Side-chain replacements in a nanobody modelled against a bacterial PIN-family protein

A tyrosine on a helix of the target, a putative toxin of a bacterial toxin-antitoxin system, presented its ring to the first binding loop (CDR1) of the starting nanobody. Hydrophobic, acidic and basic side chains made up much of the surrounding site. All structures and binding effects described here were computed, and none was measured.

Target sequence: MKVVLDSNIYIAAFSSRGLCSSLFELCLDSTTILISEHIISEVSKNLIKKIKLPADKTNDIIIYLREQCIVKGYKKLSEKVCRDADDDNILALACDNRADYIITGDKDLLVLKKFDLIPIIDPREFWIIIKSKEGNSKNTMN

Starting nanobody sequence: QVQLQESGGGLVQPGGSLRLSCAASGTTSTIVLMGWYRQAPGKERELVASIIYDFVPNYAESVEGRFTISRDNVKNTLYLQMNSLKPEDTAMYYCRDVGTKSWGQGTQVTVSS

The two are predicted to dock like this:
């Protein structure tokens, strides 16, 4: 299963305990995470500027993302789809690389429900889906 | 390839405490996400706690408030402080580097009166 996580999922995952940090761990274990240089740049910038994470720790996280995720390029969308051009980059990455899901908390992306037959879902909905697939048994709570 | 060595298991009475250690060595990859897992006899291996780097911990509901995960990135050592131990915590405890999917050999924790 190939997934695209929005930049804000990573930023939340590396800044506090909660659903996004648990989801990121689960995705590393159970999925192939597709990431772009654009997402990496956004994550690095926001970890330093918004979260105030030390630059050396931020660099370690970025190296880790490059090692654990599949870094992919993509063709830009032929037409503007979202109000924010950064959101179009997420759609393009997913579409050009045949992702199975786009996971985001961004309402502007979520309102589309899907793009090129790729579901766009929030972190909680995806947690339920992946736990269901992982637990082909009665062990879905852990 | 990363090598993981657990220690600190043993026999303890209910309500007691143990501290597990996991030394990581031999890696060429950046280690960011580590965790503790456990397996009781006849049960599947389950997540107990995980930590991103040294500052974003996550816990299984069954151990929240009783167990504390921590990591020393200089020593490359992962810790699990286990307090208020219950017979249900009896299991083999494993250290894991989640990114490389590498496991230690485990350390036995037995909680028995």
């Amino acid at each position: 299963m190939k997934v695209v996580l929005d930049s804000n999922i990573y930023i939340a995952a590396f800044s506090s305990r909660g659903l996004c940090s648990s989801l990121f761990e689960l995705c590393l274990d159970s999925t192939t995470i597709l990431i772009s240089e654009h997402i990496i740049s956004e994550v690095s910038k926001n970890l330093i500027k918004k979260i105030k994470l030390p630059a050396d720790k931020t660099n370690d996280i970025i190296i880790y993302l490059r090692e654990q995720c599949i870094v992919k390029g993509y063709k830009k969308l032929s037409e503007k789809v979202c109000r924010d051009a950064d959101d179009d980059n997420i759609l393009a990455l997913a579409c050009d690389n045949r992702a199975d899901y786009i996971i985001t908390g961004d309402k502007d992306l979520l309102v589309l429900k899907k793009f090129d037959l790729i579901p766009i879902i929030d972190p909680r909905e995806f947690w339920i889906i992946i736990k269901s697939k992982e637990g082909n048994s009665k062990n879905t709570m852990n | 390839q990363v090598q993981l060595q657990e220690s600190g298991g043993g026999l303890v009475q209910p309500g007691g405490s143990l501290r597990l250690s996991c030394a990581a060595s031999g890696t060429t990859s950046t280690i960011v996400l580590m965790g503790w897992y456990r397996q009781a006899p006849g049960k599947e291996r389950e997540l107990v706690a995980s930590i991103i780097y040294d500052f974003v911990p996550n816990y299984a509901e069954s151990v929240e408030g009783r167990f504390t995960i921590s990591r020393d990135n200089v020593k490359n050592t992962l810790y699990l402080q286990m307090n208020s131990l219950k017979p249900e915590d009896t299991a083999m405890y494993y250290c894991r580097d989640v990114g490389t999917k590498s496991w230690g050999q485990g350390t036995q924790v037995t909680v028995s009166s």

Residues were numbered sequentially along each chain, without an antibody numbering scheme. Each variant was built on and compared with the best design so far, termed the reference. All replacements were in the nanobody.

The first variant, V32I, lengthened a CDR1 side chain that lay against target Y64. It was predicted to improve binding and became the reference. Isoleucine kept that contact and also reached target D60, while in CDR2, I52 gained target S21 and F55 lost target K57. The extra carbon may have filled space along the helix.

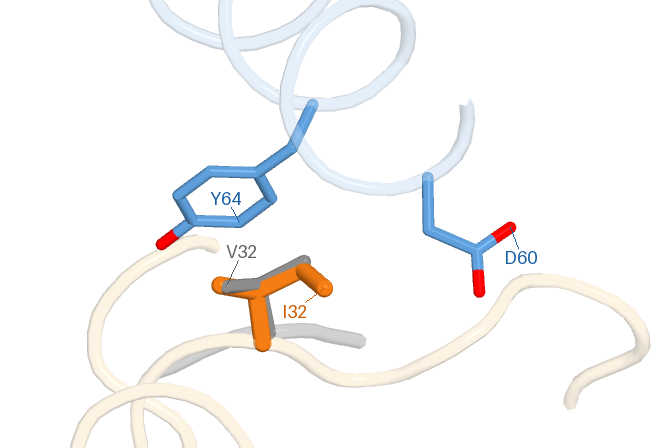
V32I beside target D60 and Y64, with the old side chain gray, the new one orange and target residues blue. Each close-up shows one of several predicted models, with close polar atoms joined by dashes; some don't hold up in repeat predictions, and the text doesn't count them.

L33G removed the neighbouring CDR1 side chain, which rested on target E25. Binding was predicted to be greatly impaired, and no reliable bound arrangement emerged. Glycine offers no side chain to bury and loosens the backbone, either of which could have been responsible.

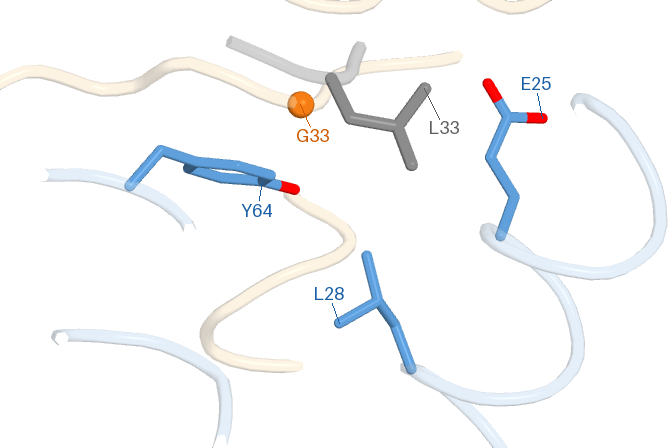
L33G with target E25, L28 and Y64.

In CDR3, V98F replaced a valine that only grazed target E25 and L28. This was predicted to improve binding and was carried forward. The phenylalanine lay against target E25 and D29, suggesting that its ring spanned a gap left by valine. Even acidic residues offer carbon atoms for such packing.

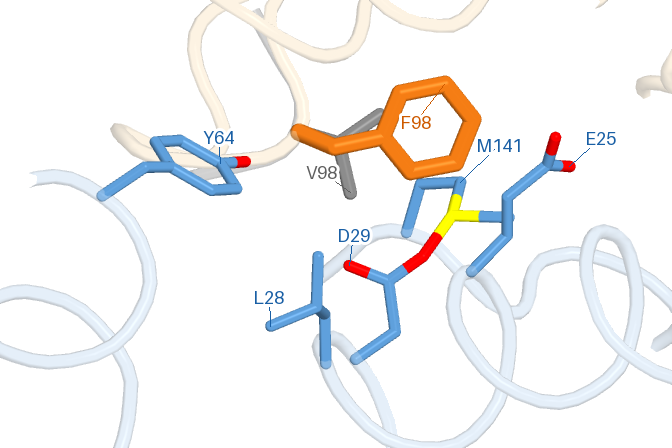
V98F with target E25, L28, D29, Y64 and M141.

T30S took a methyl group from a CDR1 threonine that contacted target D60. The replacement was predicted to impair binding and was dropped. Serine lay against target Y64 instead, an exchange that apparently did not pay in this setting.

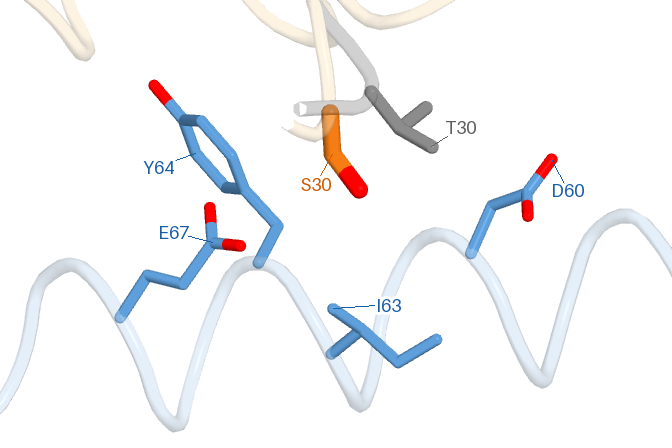
T30S with target D60, I63, Y64 and E67.

R96L exchanged the CDR3 arginine that formed a salt bridge with target D29. A large impairment of binding was predicted. Leucine made no lasting contact with the target, probably because it lacked both the reach and the positive charge needed to meet the aspartate.

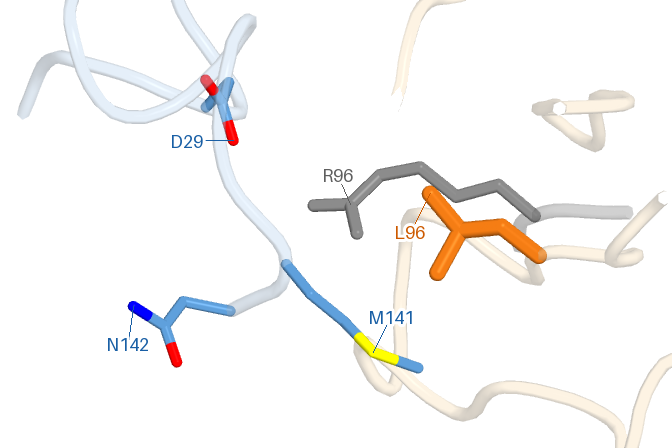
R96L with target D29, M141 and N142.

F55V shortened a CDR2 residue whose ring sat on target L53. It too was predicted to impair binding severely. Valine merely brushed target K57, and nanobody I52 lost target S21. The smaller side chain seemed unable to maintain the hydrophobic contact with the leucine.

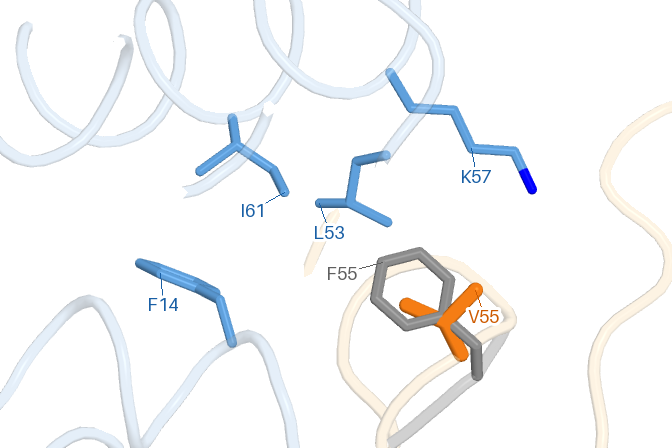
F55V with target F14, L53, K57 and I61.

L33P/Y59L altered both the CDR1 leucine on target E25 and a CDR2 tyrosine that skimmed target R17. The pair was predicted to impair binding greatly and yielded no dependable model of the complex. Proline may have distorted CDR1, although the two effects could not be separated.

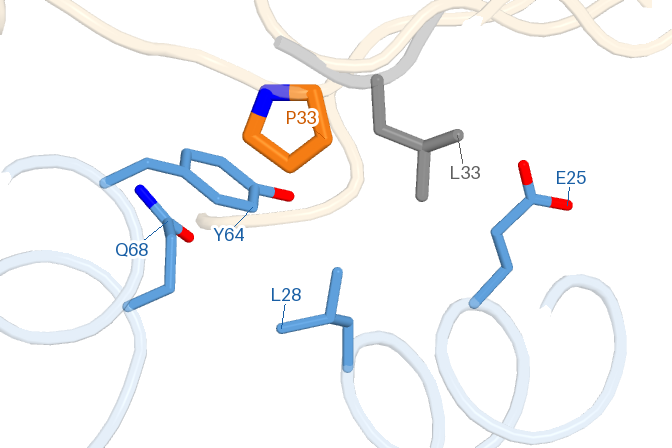
L33P with target E25, L28, Y64 and Q68.

T30F put an aromatic ring in place of the threonine on target D60. The variant was predicted to impair binding. Phenylalanine reached target I63 and E67, but these contacts apparently did not compensate, perhaps because this position suited a small polar residue better.

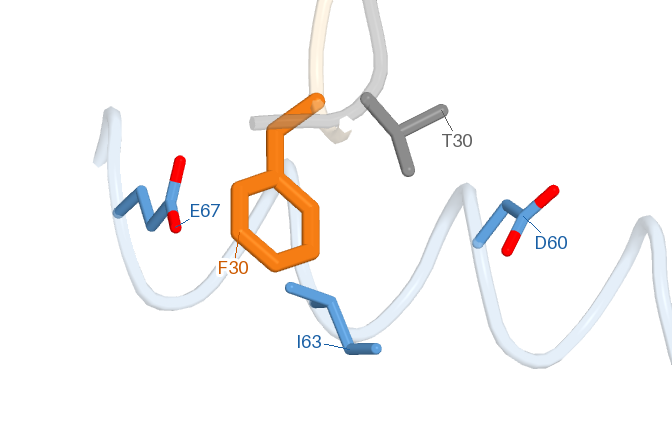
T30F with target D60, I63 and E67.

L33V/P57L changed the leucine on target E25 along with a CDR2 proline that hardly touched target R17. Together they were predicted to improve binding, and both entered the reference. V33 nestled against target F24, E25, L28 and Y64, whereas L57 remained marginal. Nanobody Y53, F98 and K101 gained target I61, L28 and D29, respectively, and T30 lost target D60. The compact valine may have allowed closer seating, but an effect of removing the proline could not be excluded.

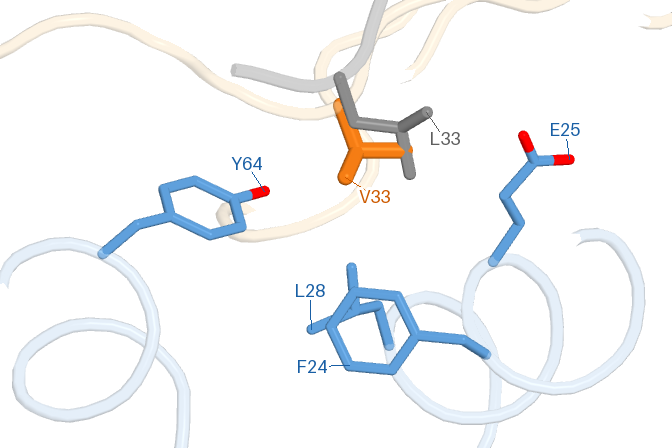
L33V with target F24, E25, L28 and Y64.

Y53N/V56Y involved two CDR2 residues. Y53 had lain against target K57, D60 and I61 and hydrogen-bonded to D60, while V56 had contacted target F14 and S16. The combination was predicted to impair binding. N53 only grazed target F14 and I61, and Y56 rested on target R17. Nanobody I32 and F55 gave up target D60 and L53 for F14, T30 regained target D60, and N58 lost its hydrogen bond to target S21. Either the lost tyrosine contacts or the added bulk could have unsettled the fit.

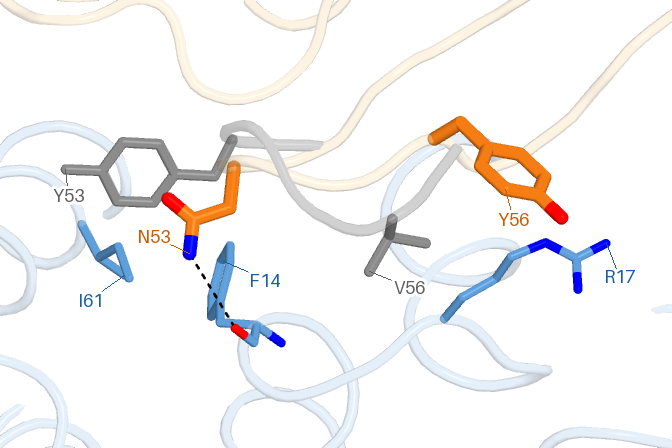
Y53N/V56Y with target F14, R17 and I61, the old nanobody superposed on the new pose.

I32Y enlarged the residue lying on target D60 and Y64. Predicted binding was essentially unchanged, and isoleucine was retained. The tyrosine scarcely met target Y64, nanobody S29 lost a hydrogen bond to target E67, and V33 lost target F24. The contacts did not explain why these losses were tolerated.

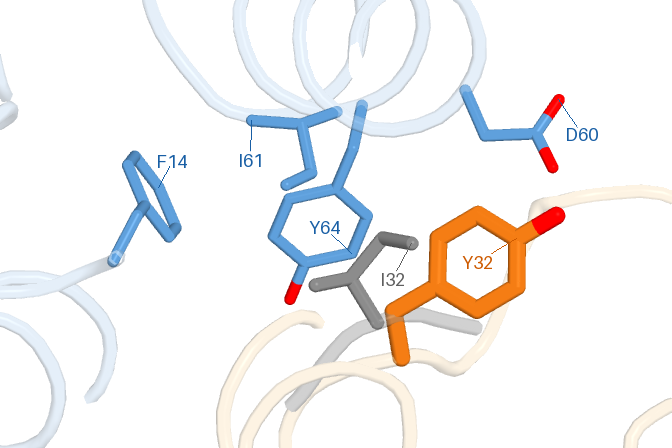
I32Y with target F14, D60, I61 and Y64.

V33T/S50W replaced the valine among target F24, E25, L28 and Y64 and the CDR2 serine hydrogen-bonded to target E25. Binding was predicted to be severely impaired, with no credible placement of the nanobody. Threonine brought a hydroxyl to a largely hydrophobic patch, and tryptophan may have crowded the glutamate, but neither was tested alone.

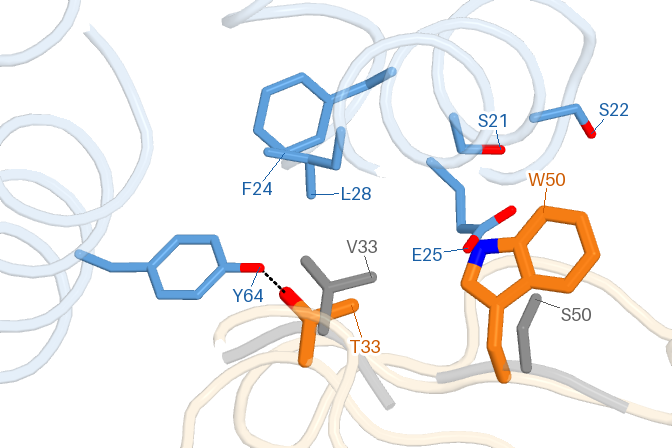
V33T/S50W with target S21, S22, F24, E25, L28 and Y64.

G99L added a side chain to a CDR3 glycine whose backbone hydrogen-bonded to target Y64. This was predicted to impair binding greatly. Leucine contacted target Y64 and Q68, and the backbone bond switched to Q68, while nanobody V33 and Y53 lost target F24 and I61. The loop may have needed glycine's small size or backbone freedom.

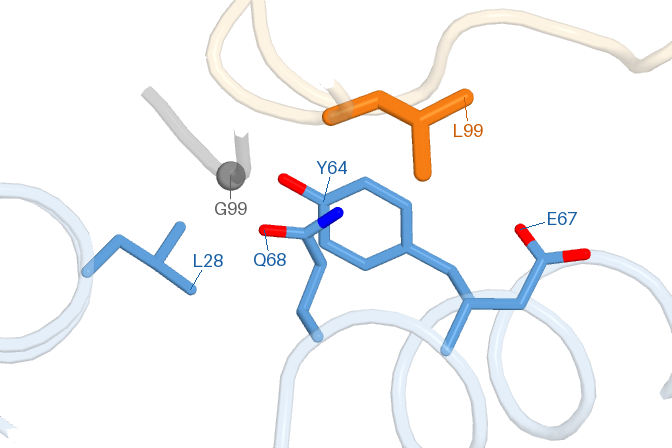
G99L with target L28, Y64, E67 and Q68.

I32V restored the original residue in place of the isoleucine on target D60 and Y64. No appreciable change in binding was predicted, so the reference stood. Valine contacted target I61 and Y64, and nanobody Y53 lost target I61. The earlier advantage of isoleucine thus seemed to depend on the surrounding sequence.

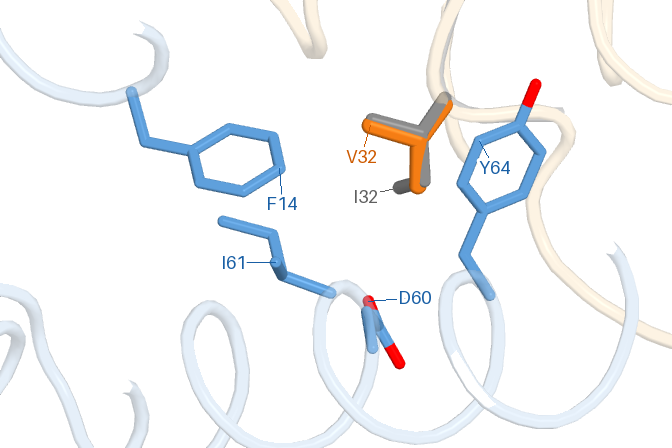
I32V with target F14, D60, I61 and Y64.

I52V trimmed a CDR2 side chain that touched target F14 and S21. The shorter residue was predicted to impair binding. It kept only F14, and nanobody Y53 lost target I61, although N58 gained a hydrogen bond to the backbone of target G18. Isoleucine's extra length probably helped it bridge its partners.

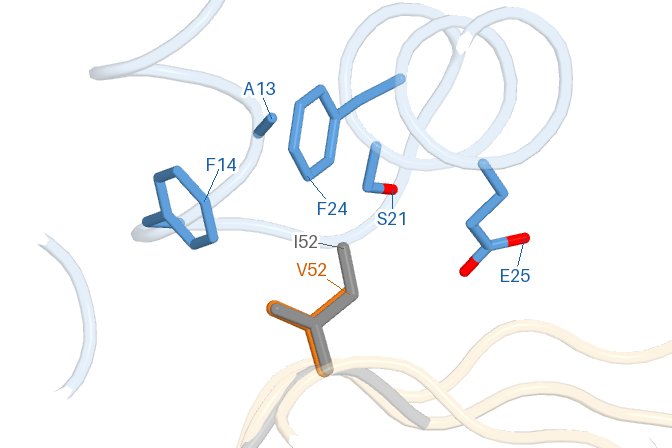
I52V with target A13, F14, S21, F24 and E25.

T30S was tried again, now in a reference carrying L33V/P57L, where the threonine only brushed target D60 and Y64. This time it was predicted to improve binding and was kept. Serine lay against target Y64 and hydrogen-bonded to target E67 through both its backbone and its side chain. Nanobody N58 gained target R17 and the backbone bond to target G18, while S29, I32 and V33 lost target E67, D60 and F24, respectively. The reversal suggested that serine paid off once threonine had little packing to lose and the bonds to E67 could form.

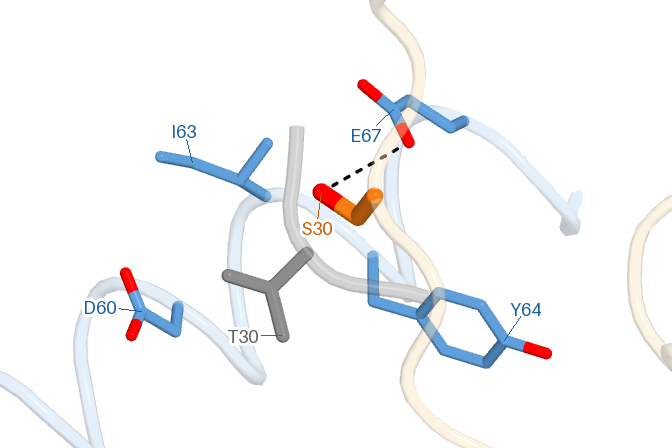
T30S with target D60, I63, Y64 and E67.

The best design overall carried T30S/V32I/L33V/P57L/V98F. It was predicted to bind far better than the starting nanobody, and its interface was modelled with confidence.

Final nanobody sequence: QVQLQESGGGLVQPGGSLRLSCAASGTTSSIIVMGWYRQAPGKERELVASIIYDFVLNYAESVEGRFTISRDNVKNTLYLQMNSLKPEDTAMYYCRDFGTKSWGQGTQVTVSS

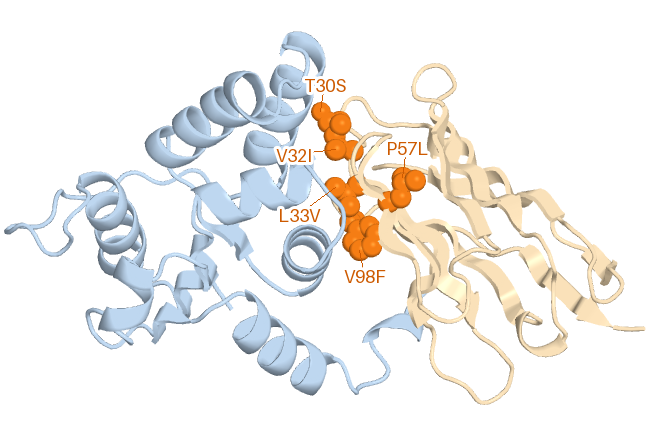
The final complex, with the target pale blue, the nanobody pale orange and side chains differing from the start as orange spheres.

Overall, the predictions favored an aliphatic residue at nanobody position 33 against target E25, L28 and Y64, with valine accompanying L57 in the best design. They also favored phenylalanine at 98 across target E25, L28 and D29, arginine at 96 paired with target D29, and glycine at 99 beside target Y64. In CDR2, they favored isoleucine at 52 on target F14 and S21 and phenylalanine at 55 on target L53. Nanobody S50, Y53 and V56, changed only in paired variants, appeared worth keeping for their contacts with target E25, D60 and F14, respectively. Position 32 was tolerant in the later reference, and position 30 suited a small hydroxyl-bearing residue near target E67, with serine preferred only after L33V/P57L.

The predictions argued against glycine at nanobody position 33, valine at 52 or 55, an uncharged leucine at 96, and bulk at 30 or 99. Proline or threonine at 33 and tryptophan at 50 were also suspect, although each was seen only alongside a second replacement.